# Fitting a nanobody to a bacterial plasmid stabilization protein

How does a binder cover a greasy patch surrounded by charges? Burying hydrophobic side chains pays, but a charged group stripped of water needs a partner. That is the problem posed by this site on a bacterial plasmid stabilization system protein.

The target: MRKLVWDSSFKHAFKKHTKNNQKLKELIFTAVDELAKDPFQAKLKTHKLSGQLKGLWACWVEYDCRIIFTFEYDKETNEEIIVLIDLGTHDEVY

The starting nanobody: EVQLVESGGGLVQAGGSLRLSCAASGSILGVLTVGWYRQAPGKQRVVVASIGILGRTDYSNSVKGRFTISRDNAKNTVYLQMNSLKPEDTAVYYCWLRKVSNLQYWGQGTQVTVSS

Backbone model:
């Protein structure tokens, strides 16, 4: 199970997008838990991004919501970690 | 290391406009947020505007509606269009850039002076 870090940009996006949307909040938490277990599970549809988002990854939350994240190296634990960066709609990401 | 070079500051009459530019170079992969802070004489440095990886912007209440931040990723440059300038906008404006793990980089600042 990989360590997850919530970047401040992800915290902000989460609060903004889930205000008054409890269903989306639960779906995002579920996706985050699944990312920690195995980011490459088929249901997450994890893939690399291109263009201006090159070097970042996206995974599925629901029809019009993706988690944007990246893999970083944690020098303190000497392990790869997942850094959650943003939430975006299909059109914002692609 | 990242180098940030600001330009476009100067003296302007109240009600006028200026456009600040900040060019980023060096190790620029993984940039998450770019923005502008300002520091008026005797005051703390405070955020003015920022723009994230998906192009979403954020503004302080004091500049909302008057300032516009934008980003040209091909040129690794961020802009601050400042309209309807007031004497209260007089400050040193700093370009600011953040990567993952809260790695932050600052420009040396450009003076903006708004005369009445």

Structures and outcomes here come from a structural model and, though plausible, are unverified by experiment. Numbering is sequential along each chain, rather than by an antibody scheme. Mutations are always in the binder. Each candidate is built from the reference, the best design so far, and replaces it only by improving on it.

## The hydrophobic patch

Binder Leu32 rests on target Ile85, Leu54 lies against target Leu53 and Asp86, and Arg98 pairs with target Asp7. Tighter or looser binding after Leu32 to Phe, Leu54 to Ala and Arg98 to Lys?

Prediction: Looser. Lys98 keeps the salt bridge and Phe32 adds contact with target Asp7, but Ala54 trades its partners for target Glu92. Binder Arg56 also loses its bridge to target Asp86, so CDR2 may sit less snugly.

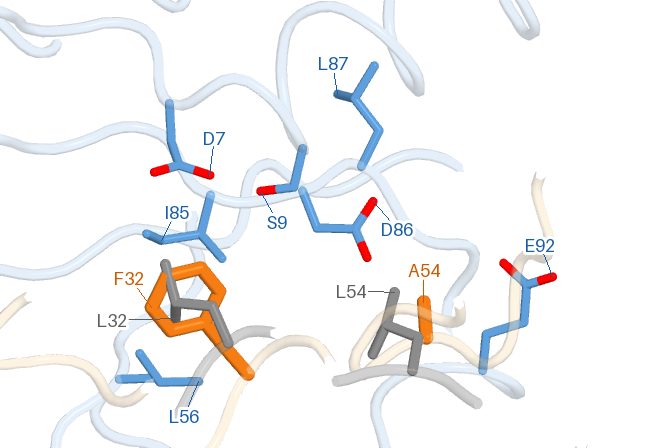
Leu54 to Ala and Leu32 to Phe near target Ile85, Asp86 and Glu92, with old side chains gray, new ones orange and the target blue. Each close-up shows one of several predicted models, with close polar atoms joined by dashes; some don't hold up in repeat predictions, and the text doesn't count them.

Binder Val100 touches target Glu72. Does combining Val100 to Leu with Leu54 to Val, beside target Leu53, enhance affinity?

Prediction: No, it is greatly diminished. The model finds no reliable pose, leaving no contacts to explain why.

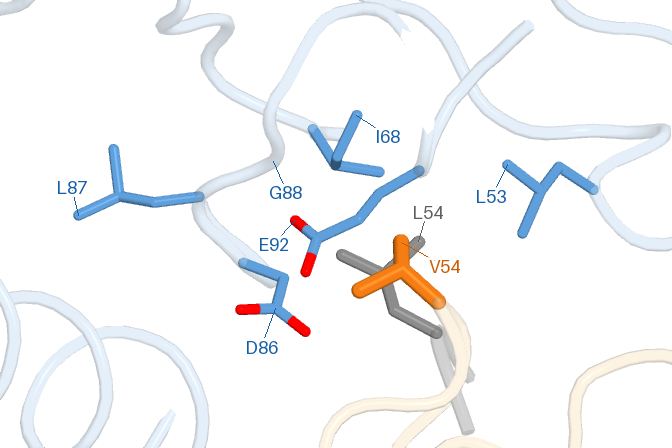
Leu54 to Val near target Leu53 and Asp86.

Binder Ile53 nestles against target Leu53, Ile68 and Ile85, Asp58 has no lasting partner, and Arg98 holds target Asp7. How do Ile53 to Arg, Asp58 to Ser and Arg98 to Thr rate?

Prediction: Very harmful, most likely. The placement becomes uncertain. A charge in the greasy patch and a deleted salt bridge are both plausible causes.

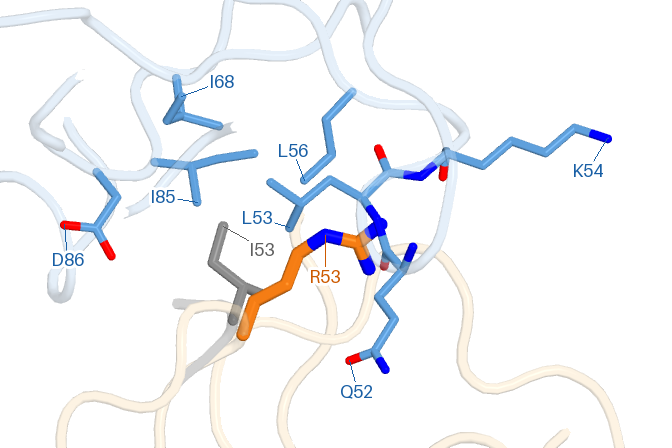
Ile53 to Arg, laid onto the reference pose, near target Leu53, Ile68 and Ile85.

## CDR3 and the strand edge

Binder Asp58 and Ser101 lack steady contacts, while Val100 touches target Glu72. Do Asp58 to Glu, Val100 to Leu and Ser101 to Arg make a better binder?

Prediction: Yes, better, and this becomes the reference. Glu58 hydrogen-bonds to target His12, Leu100 meets target Val83, and Arg101 pairs with target Glu72. Longer side chains seem to reach well-matched partners.

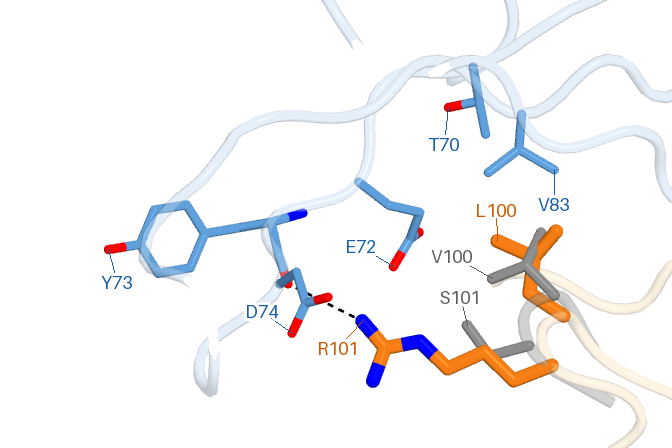
Val100 to Leu and Ser101 to Arg near target Glu72 and Val83.

Binder Arg56 bridges target Asp86 and Glu92 and bonds to the target's Leu87 backbone. Leu100 and Arg101 hold their new partners. Is binding diminished by Arg56 to Met, Leu100 to Tyr and Arg101 to Lys?

Prediction: Yes, sharply. Met56 settles on target Ala13 and Lys16, Tyr100 on target Glu72 and Val83, and Lys101 only grazes the acids. Lost charge pairing probably outweighs the packing.

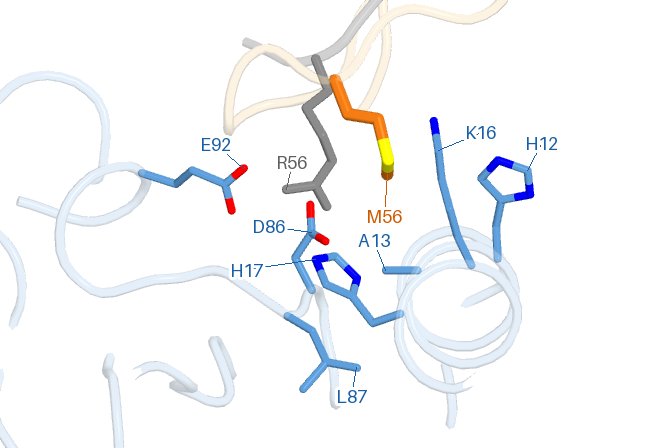
Arg56 to Met near target Lys16, Asp86 and Glu92.

## The target loop and CDR2

Neither binder Gly30 nor Lys99 steadily touches the target. Tighter or looser after Gly30 to Arg and Lys99 to Ala?

Prediction: Tighter, and both carry forward. Arg30 hydrogen-bonds to the backbone of target Gln52 and Lys54 and lies on target Leu56. Ala99 makes no lasting contact, so Arg30 is the likelier contributor, although it is not tested alone.

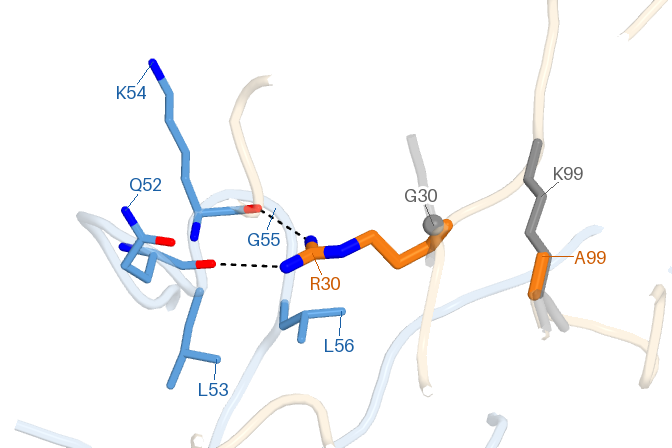
Gly30 to Arg and Lys99 to Ala, with target Gln52, Lys54 and Leu56.

Binder Val34 and Gly52 have no steady partners, while Leu54 touches target Leu53, Ile68 and Asp86. Do Val34 to Met, Gly52 to Ala and Leu54 to Val enhance affinity?

Prediction: Yes, giving a new reference. Met34 stays off the target, Ala52 brushes target Asp86, and Val54 sits against target Asp86 and Glu92. Binder Arg56 gives up target Glu92 and meets His17, while binder Glu58 gains a bridge to target Lys16. CDR2 may be better seated. Val54 also appeared in the second candidate, so its effect probably depends on its surroundings.

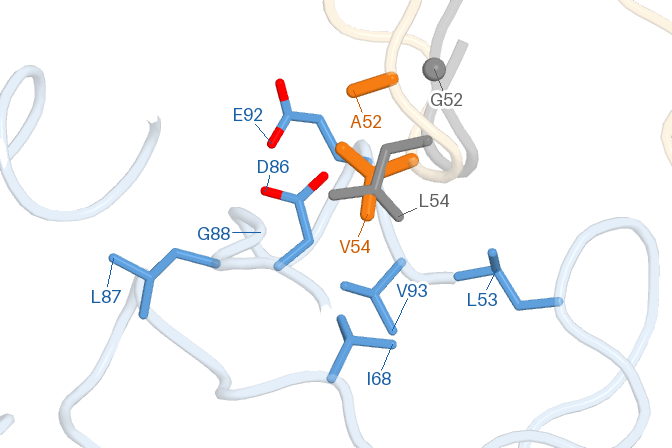
Leu54 to Val and Gly52 to Ala near target Asp86 and Glu92.

## The polar rim

Binder Leu32 touches target Asp7 and Ile85, Arg98 bonds to target Asp7, Ser8 and Ser9, and Leu100 skims the target's strands. How do Leu32 to Ile, Arg98 to Thr and Leu100 to Trp rate?

Prediction: Very harmful, most likely. Ile32 keeps its partners and Trp100 spreads over target Val5, Ile81 and Val83. But Thr98 detaches and binder Arg30 leaves the loop backbone, losses that extra packing apparently cannot repay.

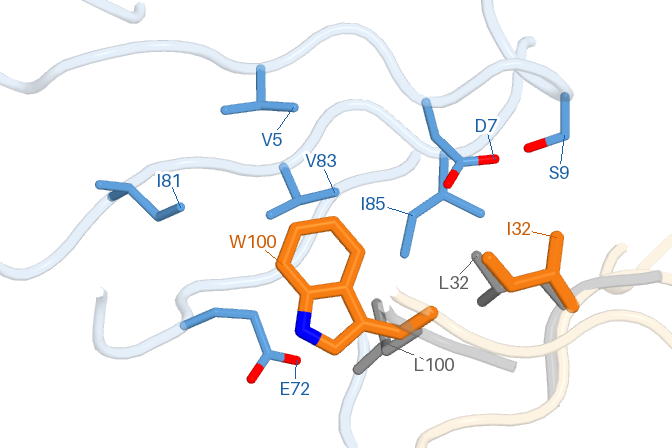
Leu100 to Trp and Leu32 to Ile near target Val5, Val83 and Ile85.

Binder Arg30 grips the target loop, Val54 touches target Asp86 and Glu92, and Glu58 holds target His12 and Lys16. Do Arg30 to Ile, Val54 to Asn and Glu58 to Thr make a better binder?

Prediction: No, far worse. The pose shifts. Ile30 contacts target Leu56 and Thr70 and Asn54 bonds to target Asp86, but Thr58 loses touch. Isoleucine's side chain cannot hydrogen-bond to the loop, which probably contributes.

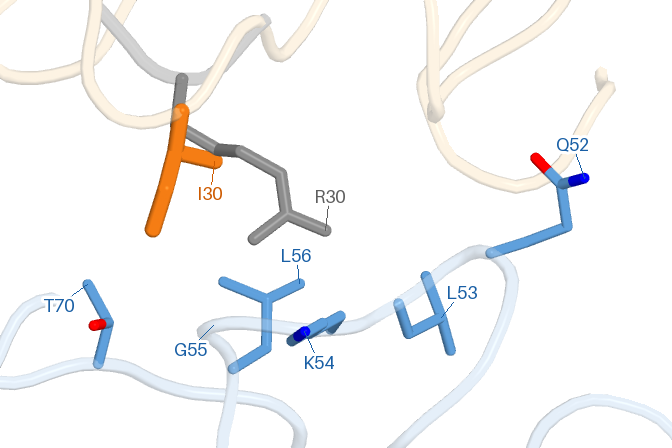
Arg30 to Ile near target Gln52, Lys54 and Leu56.

Binder Ala52 brushes target Asp86, Glu58 pairs with target Lys16, and Arg98 with target Asp7. Is binding diminished by Ala52 to Arg, Glu58 to Gln and Arg98 to Thr?

Prediction: Yes, diminished. Arg52 bonds to target Asp86, His17 and the Leu87 backbone, but binder Arg56 loses Asp86, suggesting competition. Gln58 and Thr98 form no salt bridges.

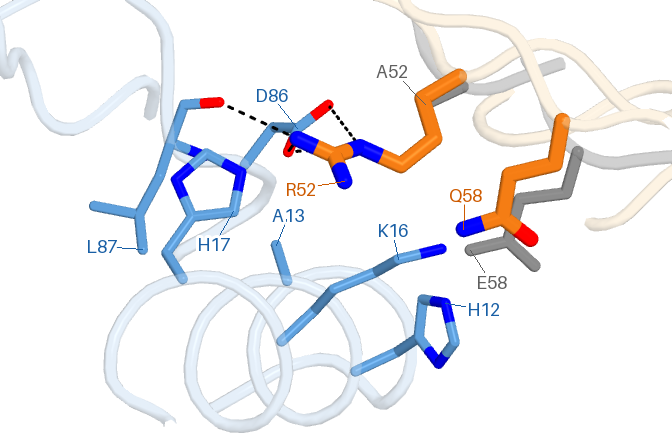
Ala52 to Arg and Glu58 to Gln near target His12, Lys16 and Asp86.

## The core and neighboring acids

Binder Leu32 covers target Ile85, Val54 adjoins target Asp86, and Arg101 pairs with target Glu72. Tighter or looser after Leu32 to Arg, Val54 to Tyr and Arg101 to Tyr?

Prediction: Much looser. No dependable pose emerges. Buried charge, crowding or the missing salt bridge could each be responsible.

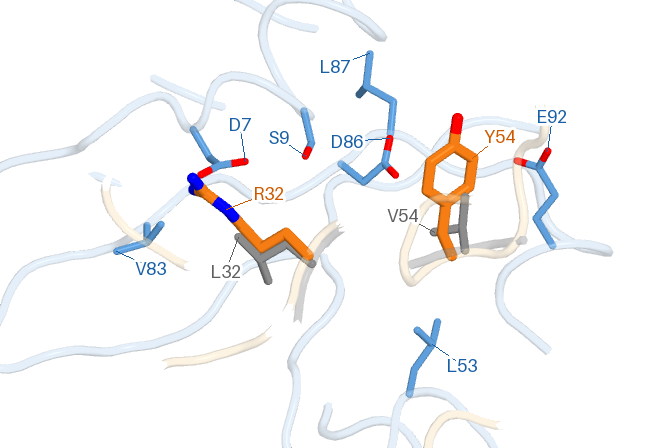
Val54 to Tyr and Leu32 to Arg, laid onto the reference pose, near target Asp7 and Asp86.

Binder Arg30 holds the loop backbone, while Val54 and Arg56 meet target Asp86. Do Arg30 to Thr, Val54 to Leu and Arg56 to Ile enhance affinity?

Prediction: No, it falls steeply. Thr30 keeps a backbone bond to target Lys54, Leu54 regains target Leu53, and Ile56 lies along the target helix around Ala13. As with methionine, packing seems a poor substitute for Arg56's charge.

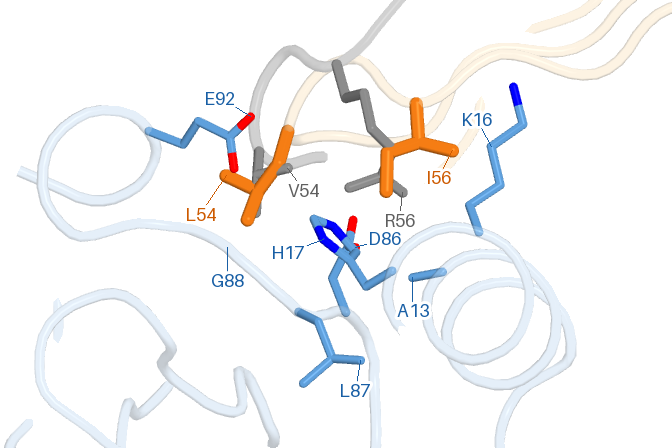
Arg56 to Ile and Val54 to Leu near target Ala13, His17 and Asp86.

Binder Thr33 just reaches target Ser9, and Arg101 pairs with target Glu72. How do Thr33 to Asn and Arg101 to Val rate?

Prediction: Very harmful, most likely. Asn33 remains peripheral and Val101 loses contact, making the vanished salt bridge the leading suspect.

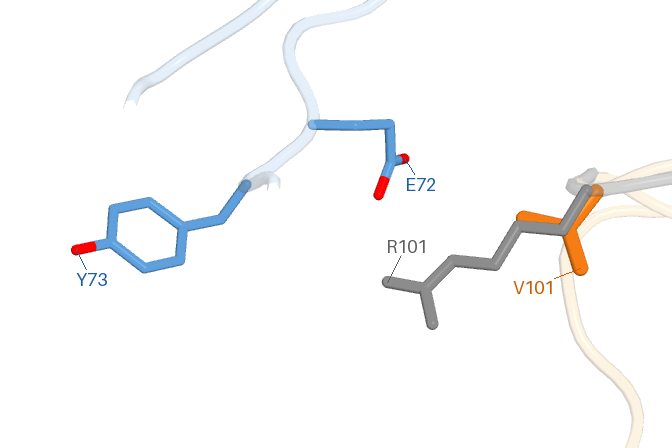
Arg101 to Val near target Glu72 and Tyr73.

## The helical face

Binder Ala52 sits by target Asp86, Glu58 holds target His12 and Lys16, and Arg98 holds target Asp7, Ser8 and Ser9. Do Ala52 to Tyr, Glu58 to Pro and Arg98 to Asn make a better binder?

Prediction: No, far worse. Tyr52 bonds to target His12, Pro58 detaches, and Asn98 retains only target Ser8. Neutral hydrogen bonds seem not to replace the charge pairs.

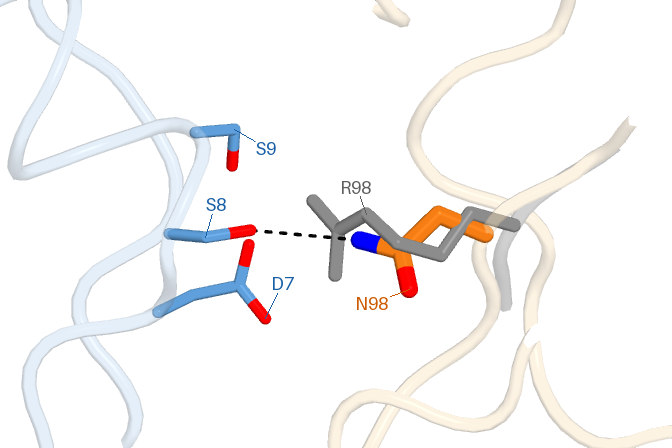
Arg98 to Asn near target Asp7, Ser8 and Ser9.

## The leucine patch and its borders

Binder Leu32 touches target Asp7 and Ile85, and Ile53 touches target Leu53 and Leu56. Is binding diminished by Leu32 to Tyr and Ile53 to Met?

Prediction: Yes, severely. Tyr32 keeps its partners, but Met53 loses target Leu53 and binder Arg30 releases the loop backbone. The new shapes may disturb their neighbors.

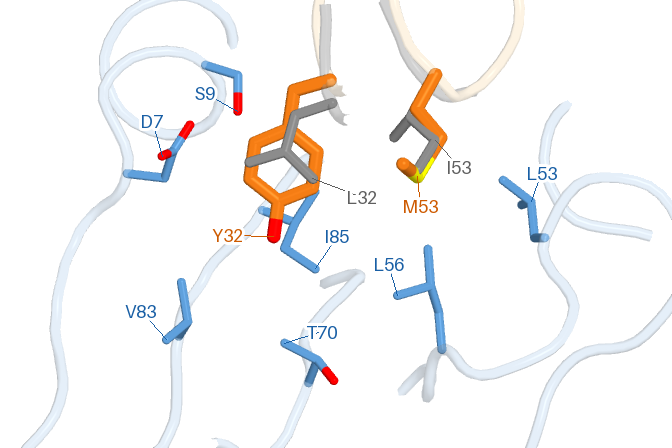
Leu32 to Tyr and Ile53 to Met near target Leu53, Leu56 and Ile85.

Binder Ile53 covers those leucines, Arg56 bridges target Asp86, and Leu100 lies near target Glu72. Tighter or looser after Ile53 to Pro, Arg56 to Ile and Leu100 to Glu?

Prediction: Much looser. The model cannot place the binder with confidence. Proline may distort CDR2, isoleucine removes a charge, and glutamate may repel target Glu72.

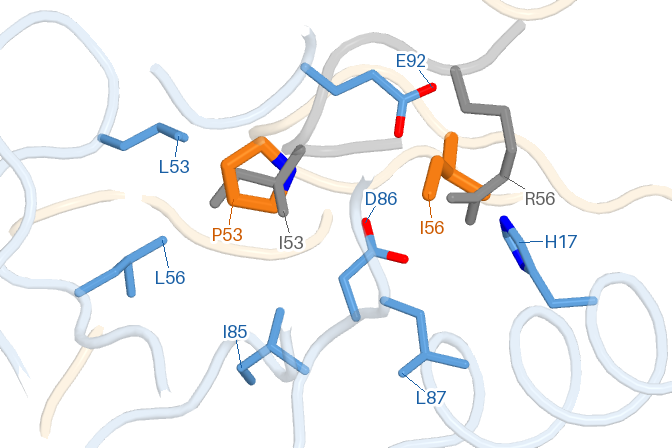
Arg56 to Ile and Ile53 to Pro near target Leu53 and Asp86.

With binder Ile53 on the leucines, Glu58 on target Lys16 and Arg98 on target Asp7, do Ile53 to Leu, Glu58 to Thr and Arg98 to Gly enhance affinity?

Prediction: No, it is greatly diminished. Binder Leu53 preserves the packing, while Thr58 and Gly98 lose contact, pointing toward the polar losses.

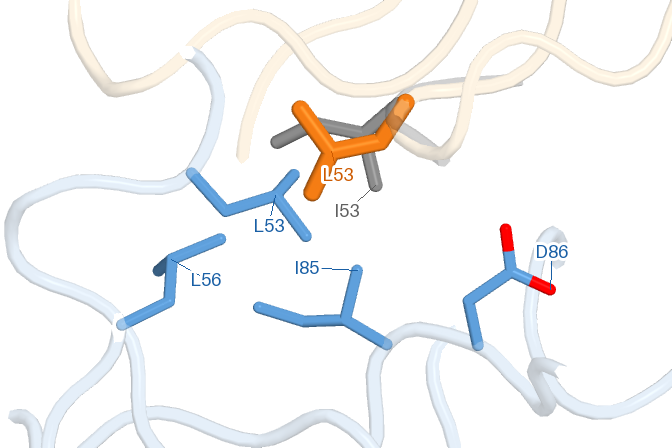
Ile53 to Leu near target Leu53 and Leu56.

Binder Arg30 holds the target loop, Ala52 brushes target Asp86, and Arg101 pairs with target Glu72. How do Arg30 to Gly, Ala52 to Gly and Arg101 to Ser rate?

Prediction: Very harmful, most likely. None of these restored starting residues makes steady contact, consistent with the arginines acting as anchors.

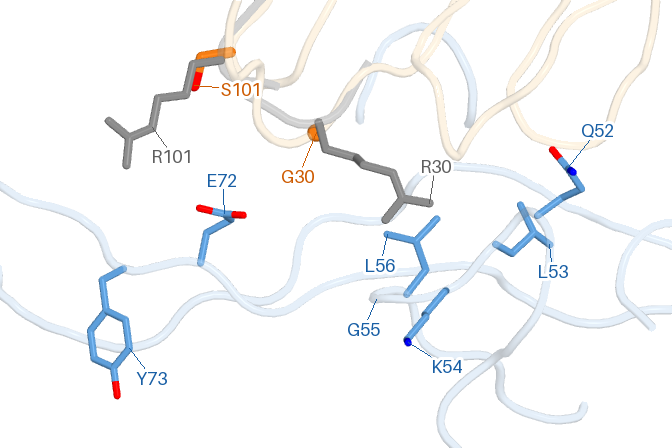
Arg30 to Gly and Arg101 to Ser near target Gln52, Lys54 and Glu72.

## What this target wants

The seventh candidate is the best overall, with a confidently modelled interface and predicted binding far better than the start. It carries Arg30, Met34, Ala52, Val54, Glu58, Ala99, Leu100 and Arg101.

Its sequence: EVQLVESGGGLVQAGGSLRLSCAASGSILRVLTMGWYRQAPGKQRVVVASIAIVGRTEYSNSVKGRFTISRDNAKNTVYLQMNSLKPEDTAVYYCWLRALRNLQYWGQGTQVTVSS

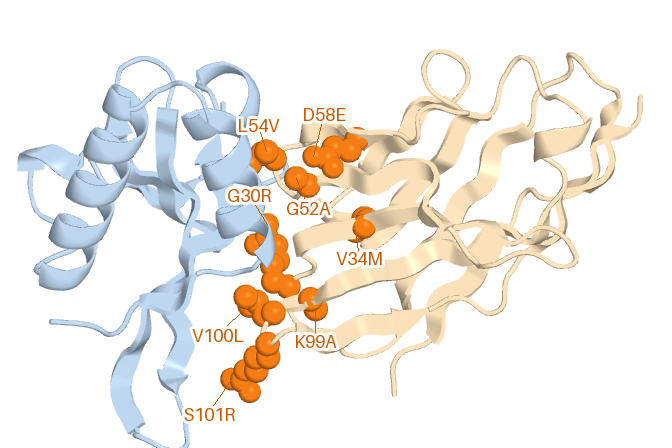
The final complex, with the target pale blue, the binder pale orange and mutated side chains as orange spheres.

The predictions favor a compact aliphatic core: binder Leu32 on target Ile85, Ile53 on target Leu53 and Leu56, and Val54 beside target Asp86, with a small residue at binder position 52.

Around it, they favor long, charged side chains. Binder Arg56, Arg98 and Arg101 pair with target Asp86, Asp7 and Glu72, respectively. Binder Glu58 meets target His12 and Lys16, while binder Arg30 and framework Asn73 hold the target loop around Gln52.

Because mutations come in groups, individual credit remains uncertain. Still, the predictions argue against putting charges or aromatic rings in the core, shortening the rim's anchors, or trading salt bridges for hydrophobic contact.